Biochemist: The target is large ribosomal subunit protein mL53, from Mesangiospermae.

Target sequence: MLKFLSKVKIEFNALDPRTAACMEFLAQCNARTAKESNPSCQLLVKRRTDSFPPQISVTFVNGVEEVFDATSTPAQTIRKMILEKGQQLETEQMFREAGEKWPVIIPEEELRQSFPGTKPRKAEEKKQ

Starting minibinder: SEFDRELIEEMKKLMEEAAKVMGREEADRRLKFHLLMLESASPEEKLEILREFKLYIDMVLARR

Structural biologist: Every structure and every change in binding here comes from computation rather than measurement.

Biochemist: After the R30K/F33W/E52R substitutions, does predicted binding go down?

Structural biologist: Yes, it goes down. In the starting binder, Arg30 hydrogen-bonds to the target's Thr19 and Ala14 backbone. Phe33, also in helix 2, lies against the target's Phe12, Thr19, Cys22, Met23 and Leu26, while Glu52 in helix 3 forms a salt bridge with its Arg47. The variant has no reliable bound structure. Charge reversal beside Arg47 is a plausible cause, but the three changes can't be separated.

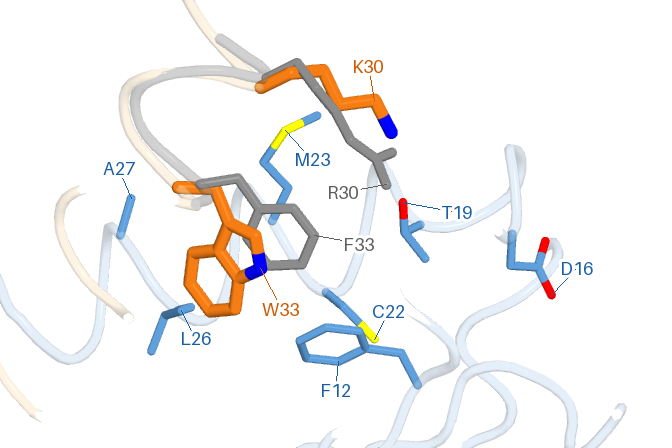
F33W and R30K on the earlier design's pose near the target's Phe12, Thr19 and Met23, with old side chains gray, new ones orange and target residues blue. Only one of the repeated predictions is pictured each time, with dashes for its possible hydrogen bonds; the discussion ignores those that don't recur across predictions.

Biochemist: Where does E45Q/I49K land relative to the best design so far?

Structural biologist: Below it in predicted binding. In helix 3, Ile49 rests against the target's Arg47 and Glu45 grazes it. The variant's placement is uncertain. Removing an acid and adding a lysine probably makes this patch less welcoming to an arginine.

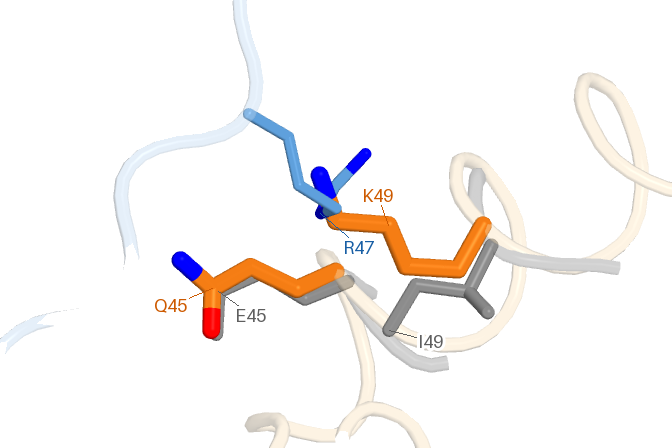
I49K and E45Q, overlaid on the earlier pose beside the target's Arg47.

Biochemist: Would L36I make this binder worse or better?

Structural biologist: Neither, by the prediction, so we keep the starting design. Leu36 in helix 2 contacts the target's helical residues Leu26, Ala27 and Asn30. Isoleucine, equally hydrophobic but branched nearer the backbone, retains Leu26 and Asn30, and small gains and losses elsewhere seem to cancel.

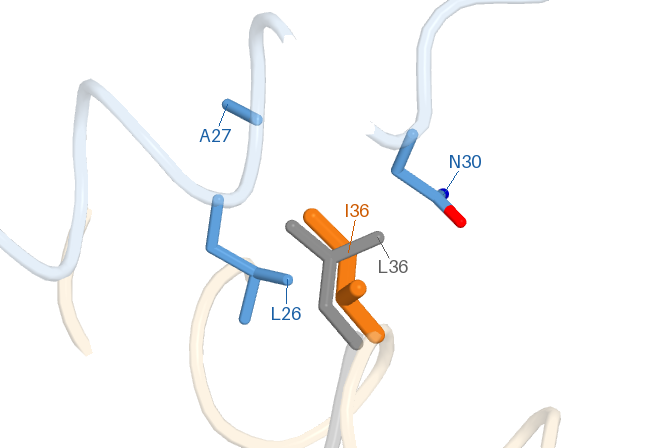
L36I with the target's Leu26, Ala27 and Asn30.

Biochemist: True or false: with S40L, the binder is expected to bind less well.

Structural biologist: False; it is expected to bind better, and S40L is carried forward. Ser40 in helix 2 has no lasting target contact, whereas leucine just reaches the target's Leu26, Asn30, Leu43 and Val45, perhaps covering a mostly hydrophobic patch. The binder's Glu45 also gains a salt bridge to Arg47, and its Met59 meets the target's Leu15.

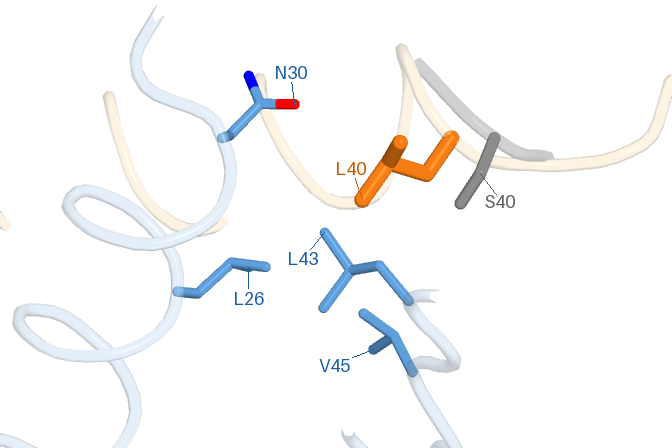
S40L among the target's Leu26, Asn30, Leu43 and Val45.

Biochemist: Does F33M lower the predicted binding?

Structural biologist: Yes, it does. The binder's Phe33 contacts the target's Phe12, Cys22, Met23 and Leu26; methionine keeps only Met23, and the binder's Glu45 loses its salt bridge. In this setting, the flexible chain seems a poor replacement for the ring.

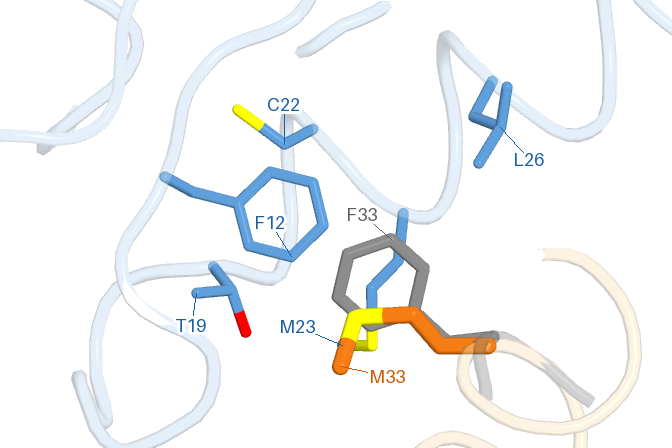
F33M facing the target's Phe12, Thr19, Cys22, Met23 and Leu26.

Biochemist: Where does L36I land when added to the design carrying Leu40?

Structural biologist: Above it in predicted binding, so it is kept. Ile36 touches the target's Leu26, Ala27 and Asn30, just as leucine does. The gains are nearby: the binder's Glu39 hydrogen-bonds to Asn30 and pairs with the target's Lys35, and Leu40 settles against Leu43. The same substitution was neutral earlier, so its value apparently depends on Leu40, one helical turn away.

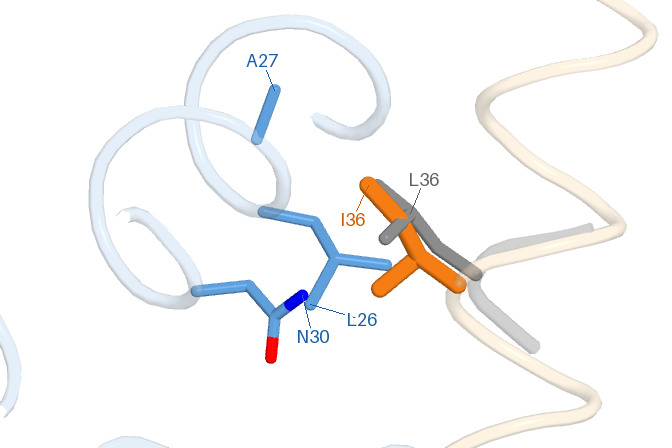
L36I beside the target's Leu26, Ala27 and Asn30.

Biochemist: Would I49A be better or worse?

Structural biologist: Much worse, the prediction says. The binder's Ile49 lies along the target's Arg47, and with alanine no convincing complex emerges. Arginine has a hydrocarbon stem as well as a charge, and a methyl group is probably too small to support it.

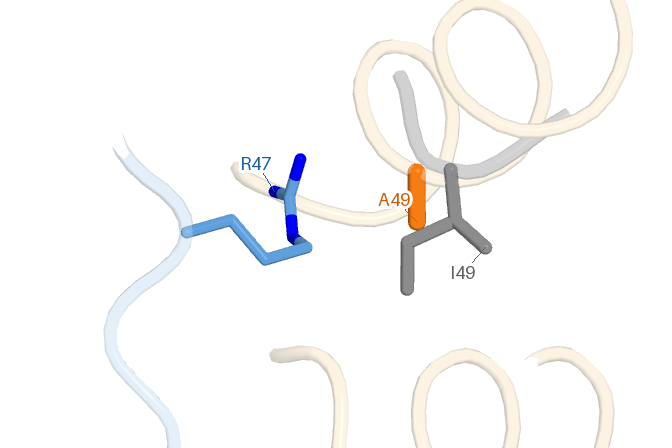
I49A, placed on the earlier pose next to the target's Arg47.

Biochemist: True or false: R29E/E39D/I49V weakens the modelled binding.

Structural biologist: True. Binder position 29 brushes the target's Met23 either way, and Val49 still contacts Arg47. But Asp39, one carbon shorter than glutamate, loses both the target's Asn30 and Lys35, and the binder's Glu45 loses its salt bridge. Insufficient reach at 39 is a likely contributor, though it isn't tested alone.

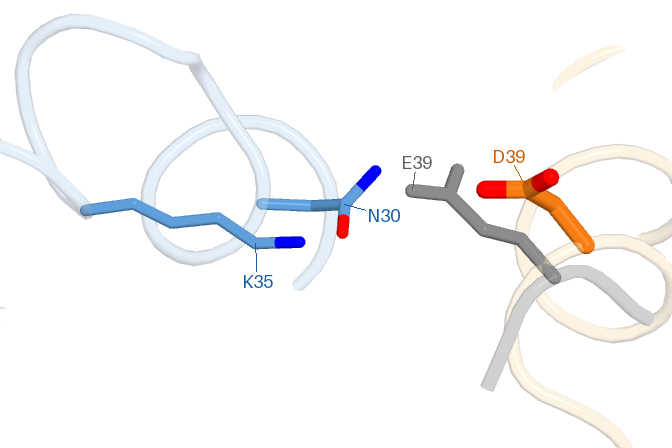
E39D with the target's Asn30 and Lys35.

Biochemist: After M37E, does predicted binding fall?

Structural biologist: Yes, steeply. Met37 in helix 2 sits against the target's strand residues Phe12, Val45 and Arg47, and the glutamate variant has no dependable pose. An acid might seem to suit Arg47, but burying it against phenylalanine and valine probably costs too much.

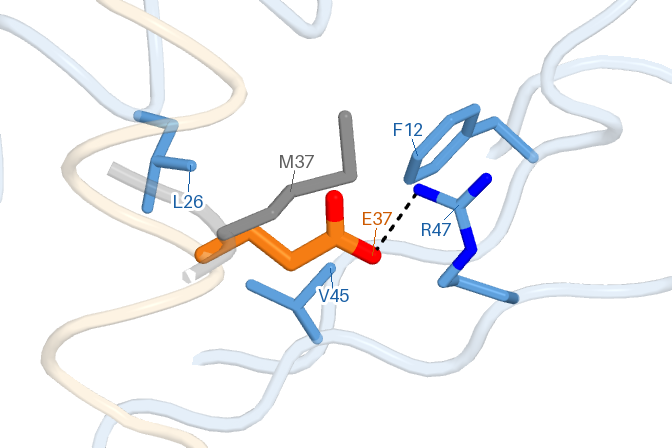
M37E near the target's Phe12, Leu26, Val45 and Arg47.

Biochemist: How does L40A compare with the best design so far?

Structural biologist: Its predicted binding is far below. The binder's Leu40 leans on the target's Leu43, and alanine leaves the complex poorly defined. That suggests leucine's hydrophobic reach matters here, although one lost contact hardly explains so large a drop when the starting design manages with serine.

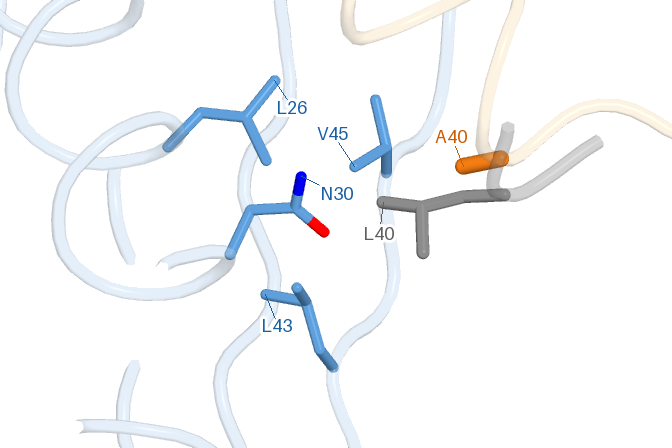
L40A with the target's Leu26, Asn30, Leu43 and Val45.

Biochemist: Would E39R/E48V help or hurt?

Structural biologist: It is predicted to hurt badly. Arg39 puts a positive charge beside the target's Lys35, where glutamate offers a salt bridge. Val48 in helix 3 gives up Glu48's bridge to the target's Arg47, and the binder's Glu45 loses its own. Both basic target residues lose acidic partners, so either substitution could be responsible.

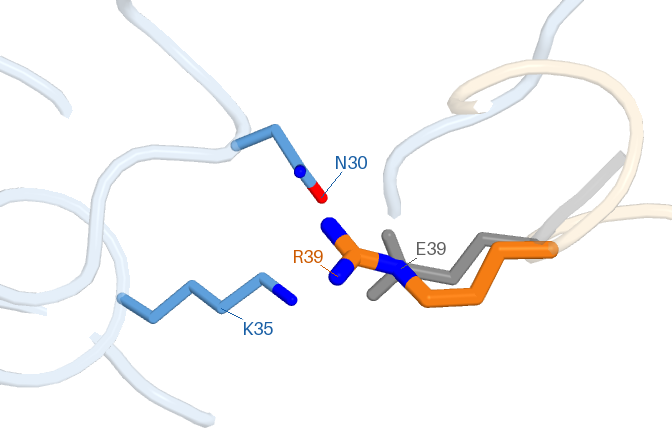
E39R near the target's Asn30 and Lys35.

Biochemist: True or false: K32Q/E45K is expected to bind less well than the best design so far.

Structural biologist: True. Binder position 32 only skims the target's Ala27, whether lysine or glutamine. Lys45, however, cannot make Glu45's salt bridge to the target's Arg47, which makes the charge reversal the likelier cause.

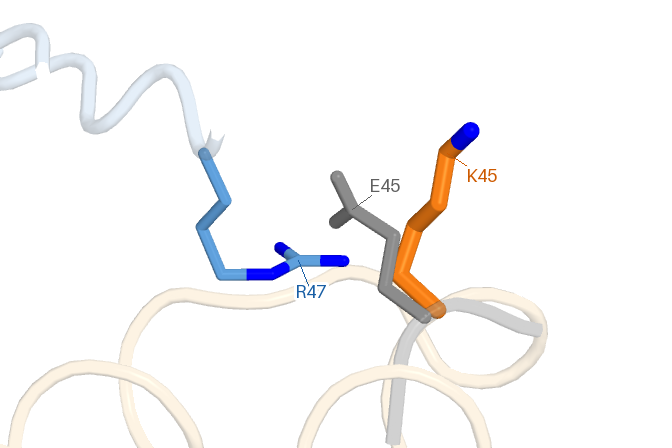
E45K beside the target's Arg47.

Biochemist: With H34F/L50F, does the computed binding go down?

Structural biologist: No, it rises sharply, and both are carried forward. In helix 2, His34 hardly reaches Ala14 in a target loop, while phenylalanine makes firm nonpolar contact. The binder's Arg29 also comes to rest on the target's Met23. Phe50 in helix 3, like leucine, has no persistent target contact. The pair may stabilize the binder's helical bundle, but the contacts alone don't explain a gain this large.

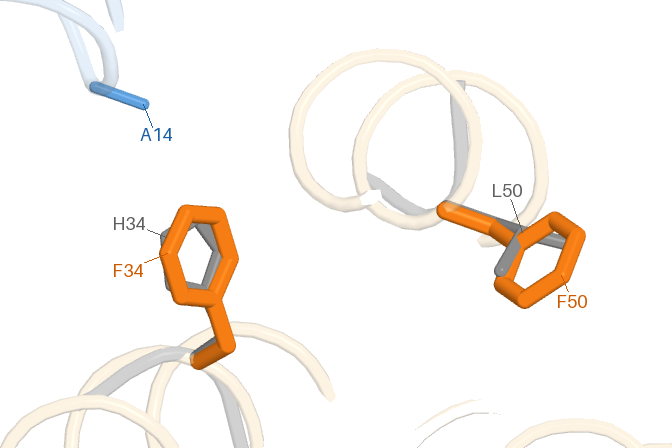
H34F and L50F, with the target's Ala14.

Biochemist: Where does K13R land?

Structural biologist: On par in predicted binding, and it isn't kept. Neither lysine nor arginine engages the target from this position in the binder's helix 1, and the charge is unchanged.

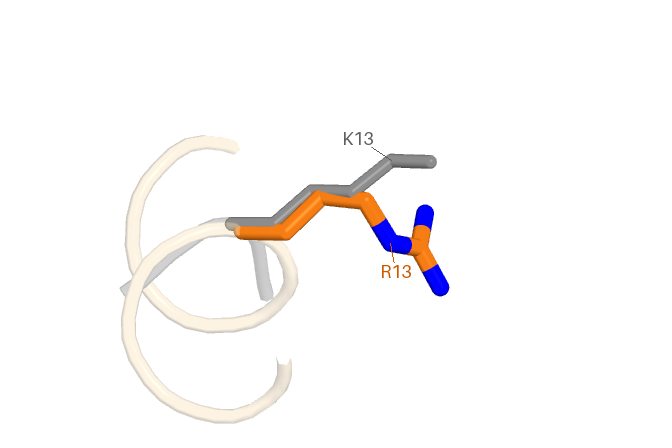
K13R, with no target residue close enough to be drawn.

Biochemist: Would R30Y/I36Y/M37F make the binder worse or better?

Structural biologist: Far worse, as modelled, with no trustworthy bound arrangement. Aromatic rings replace three helix 2 residues: Arg30, which hydrogen-bonds to the target's Thr19; Ile36, against its Leu26, Ala27 and Asn30; and Met37, against its Phe12 and Arg47. Crowding is plausible, but no single ring can be blamed.

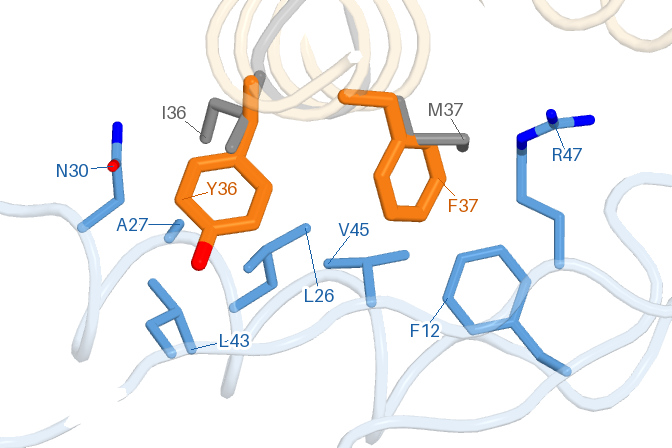
M37F and I36Y, overlaid on the earlier pose near the target's Phe12, Leu26, Asn30 and Arg47.

Biochemist: True or false: L55M reduces the predicted binding.

Structural biologist: False; it stays about level, and leucine remains. Both side chains reach from helix 3 to the target's loop residue Leu15, which seems to accept either nonpolar shape.

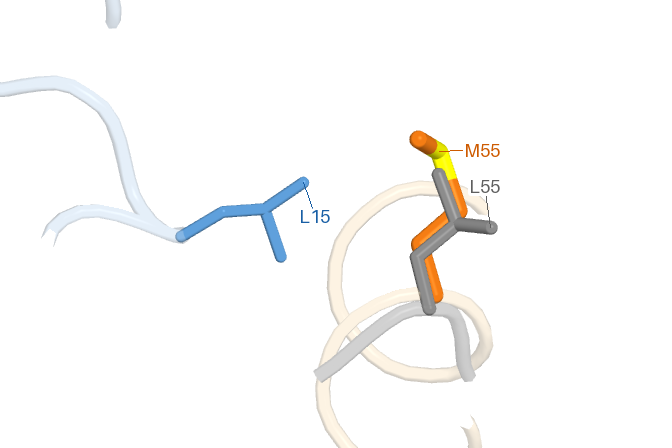
L55M against the target's Leu15.

Biochemist: After E26W/E39T/Y56I, does predicted binding drop?

Structural biologist: Yes, a long way. The binder's Trp26 loses glutamate's faint contact with the target's Met23, and Thr39 gives up the hydrogen bond to Asn30 and the bridge to Lys35. The binder's Arg29 and Arg30 also slip off Met23. Ile56 sits more closely on the target's Leu15 than tyrosine does, but that apparently can't offset the losses along helix 2.

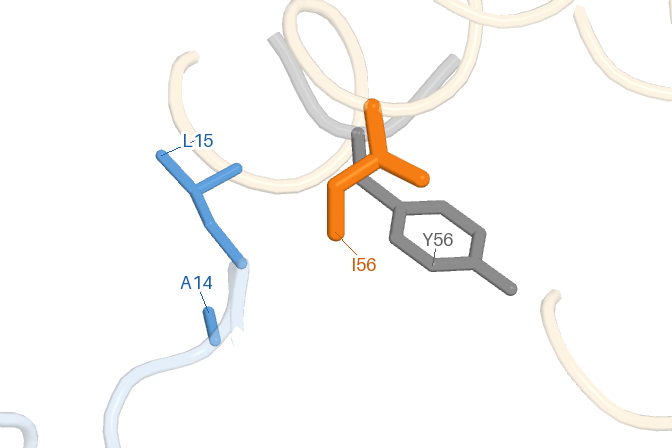
Y56I with the target's Ala14 and Leu15.

Biochemist: Where does F3M/F33A/L38I land relative to the best design so far?

Structural biologist: Above it in predicted binding, so all three are kept. Binder positions 3 and 38 have no stable target contact before or after. Ala33 retains only the target's Met23, but Arg29 gains the target's Ala20, Arg30 hydrogen-bonds to its Ala14 backbone, and Met37 reaches its Leu26. Meanwhile Phe34 loses Ala14, Glu39 loses its bond to Asn30, and Leu40 loses Leu43.

Biochemist: Why would alanine do what methionine at 33 doesn't?

Structural biologist: A small side chain may let helix 2 reseat itself. But the background differs and two other substitutions come along, so alanine can't take the credit.

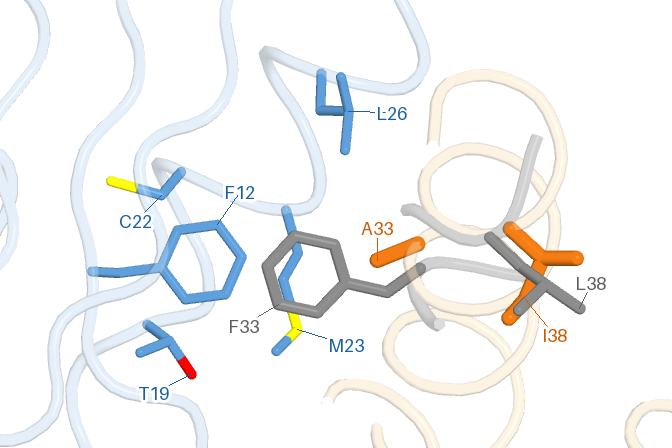
F33A and L38I, with the target's Phe12, Thr19, Cys22, Met23 and Leu26.

Biochemist: Would R30V/I49Y/Y56V be better or worse?

Structural biologist: Much worse in the prediction, which finds no reliable pose. Valine's side chain cannot make Arg30's hydrogen bonds to the target's Ala14 and Thr19. Tyrosine may be too bulky for Ile49's place against the target's Arg47, and Val56 is much smaller than the tyrosine covering its Leu15 and Pro17. Any of these could contribute.

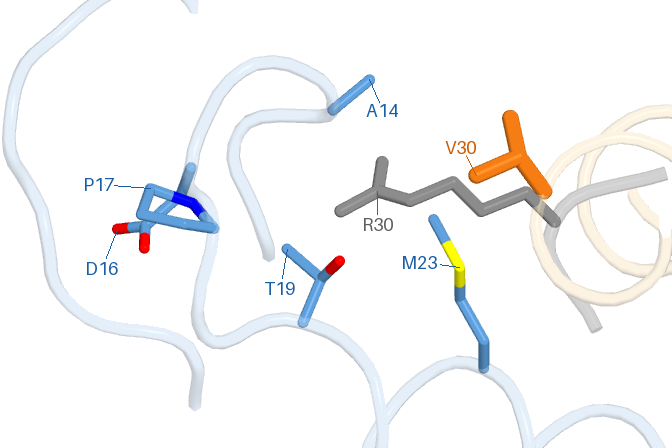
R30V on the earlier pose, near the target's Ala14, Asp16, Pro17, Thr19 and Met23.

Biochemist: Which design is best overall?

Structural biologist: The one carrying F3M/F33A/H34F/L36I/L38I/S40L/L50F. It has a confidently modelled interface and is predicted to bind far better than the start.

Final sequence: SEMDRELIEEMKKLMEEAAKVMGREEADRRLKAFLIMIELASPEEKLEIFREFKLYIDMVLARR

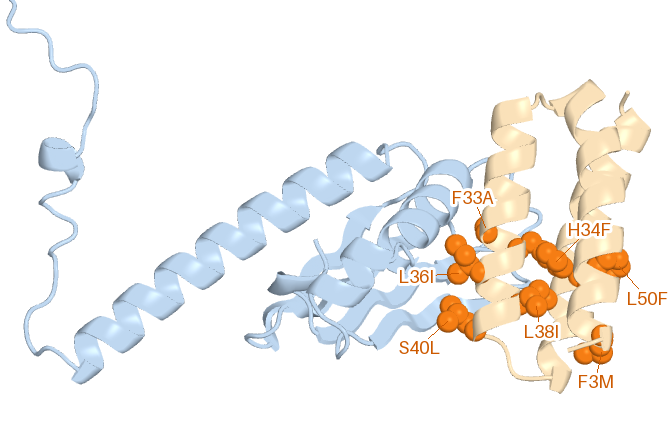
The final complex, with the target pale blue, the binder pale orange and side chains that differ from the start as orange spheres.

Biochemist: So what does this target want from a binder?

Structural biologist: The predictions favor an interface built on helices 2 and 3. Around the target's Arg47, they favor glutamates at binder positions 45, 48 and 52, with isoleucine at 49 alongside. Glutamate at 39 reaches the target's Lys35, and arginine at 30 hydrogen-bonds to its Thr19 and Ala14 backbone, though those two preferences rest on grouped substitutions.

For nonpolar contact, they favor Met37 against the target's Phe12, Leu26 and Val45, and Ile36 against its Leu26 and Ala27, with Leu40 nearby. The binder's Arg29, Ala33 and Phe53 meet the target's Met23, while Tyr56 and leucine or methionine at 55 cover its Leu15. Phe34 and Phe50 are favored as a pair, and position 33 seems to depend on context.

They argue against positive charges facing the target's Arg47 or Lys35, an acid at binder position 37, alanine at 40 or 49, and several new aromatic rings at once across positions 30, 36 and 37.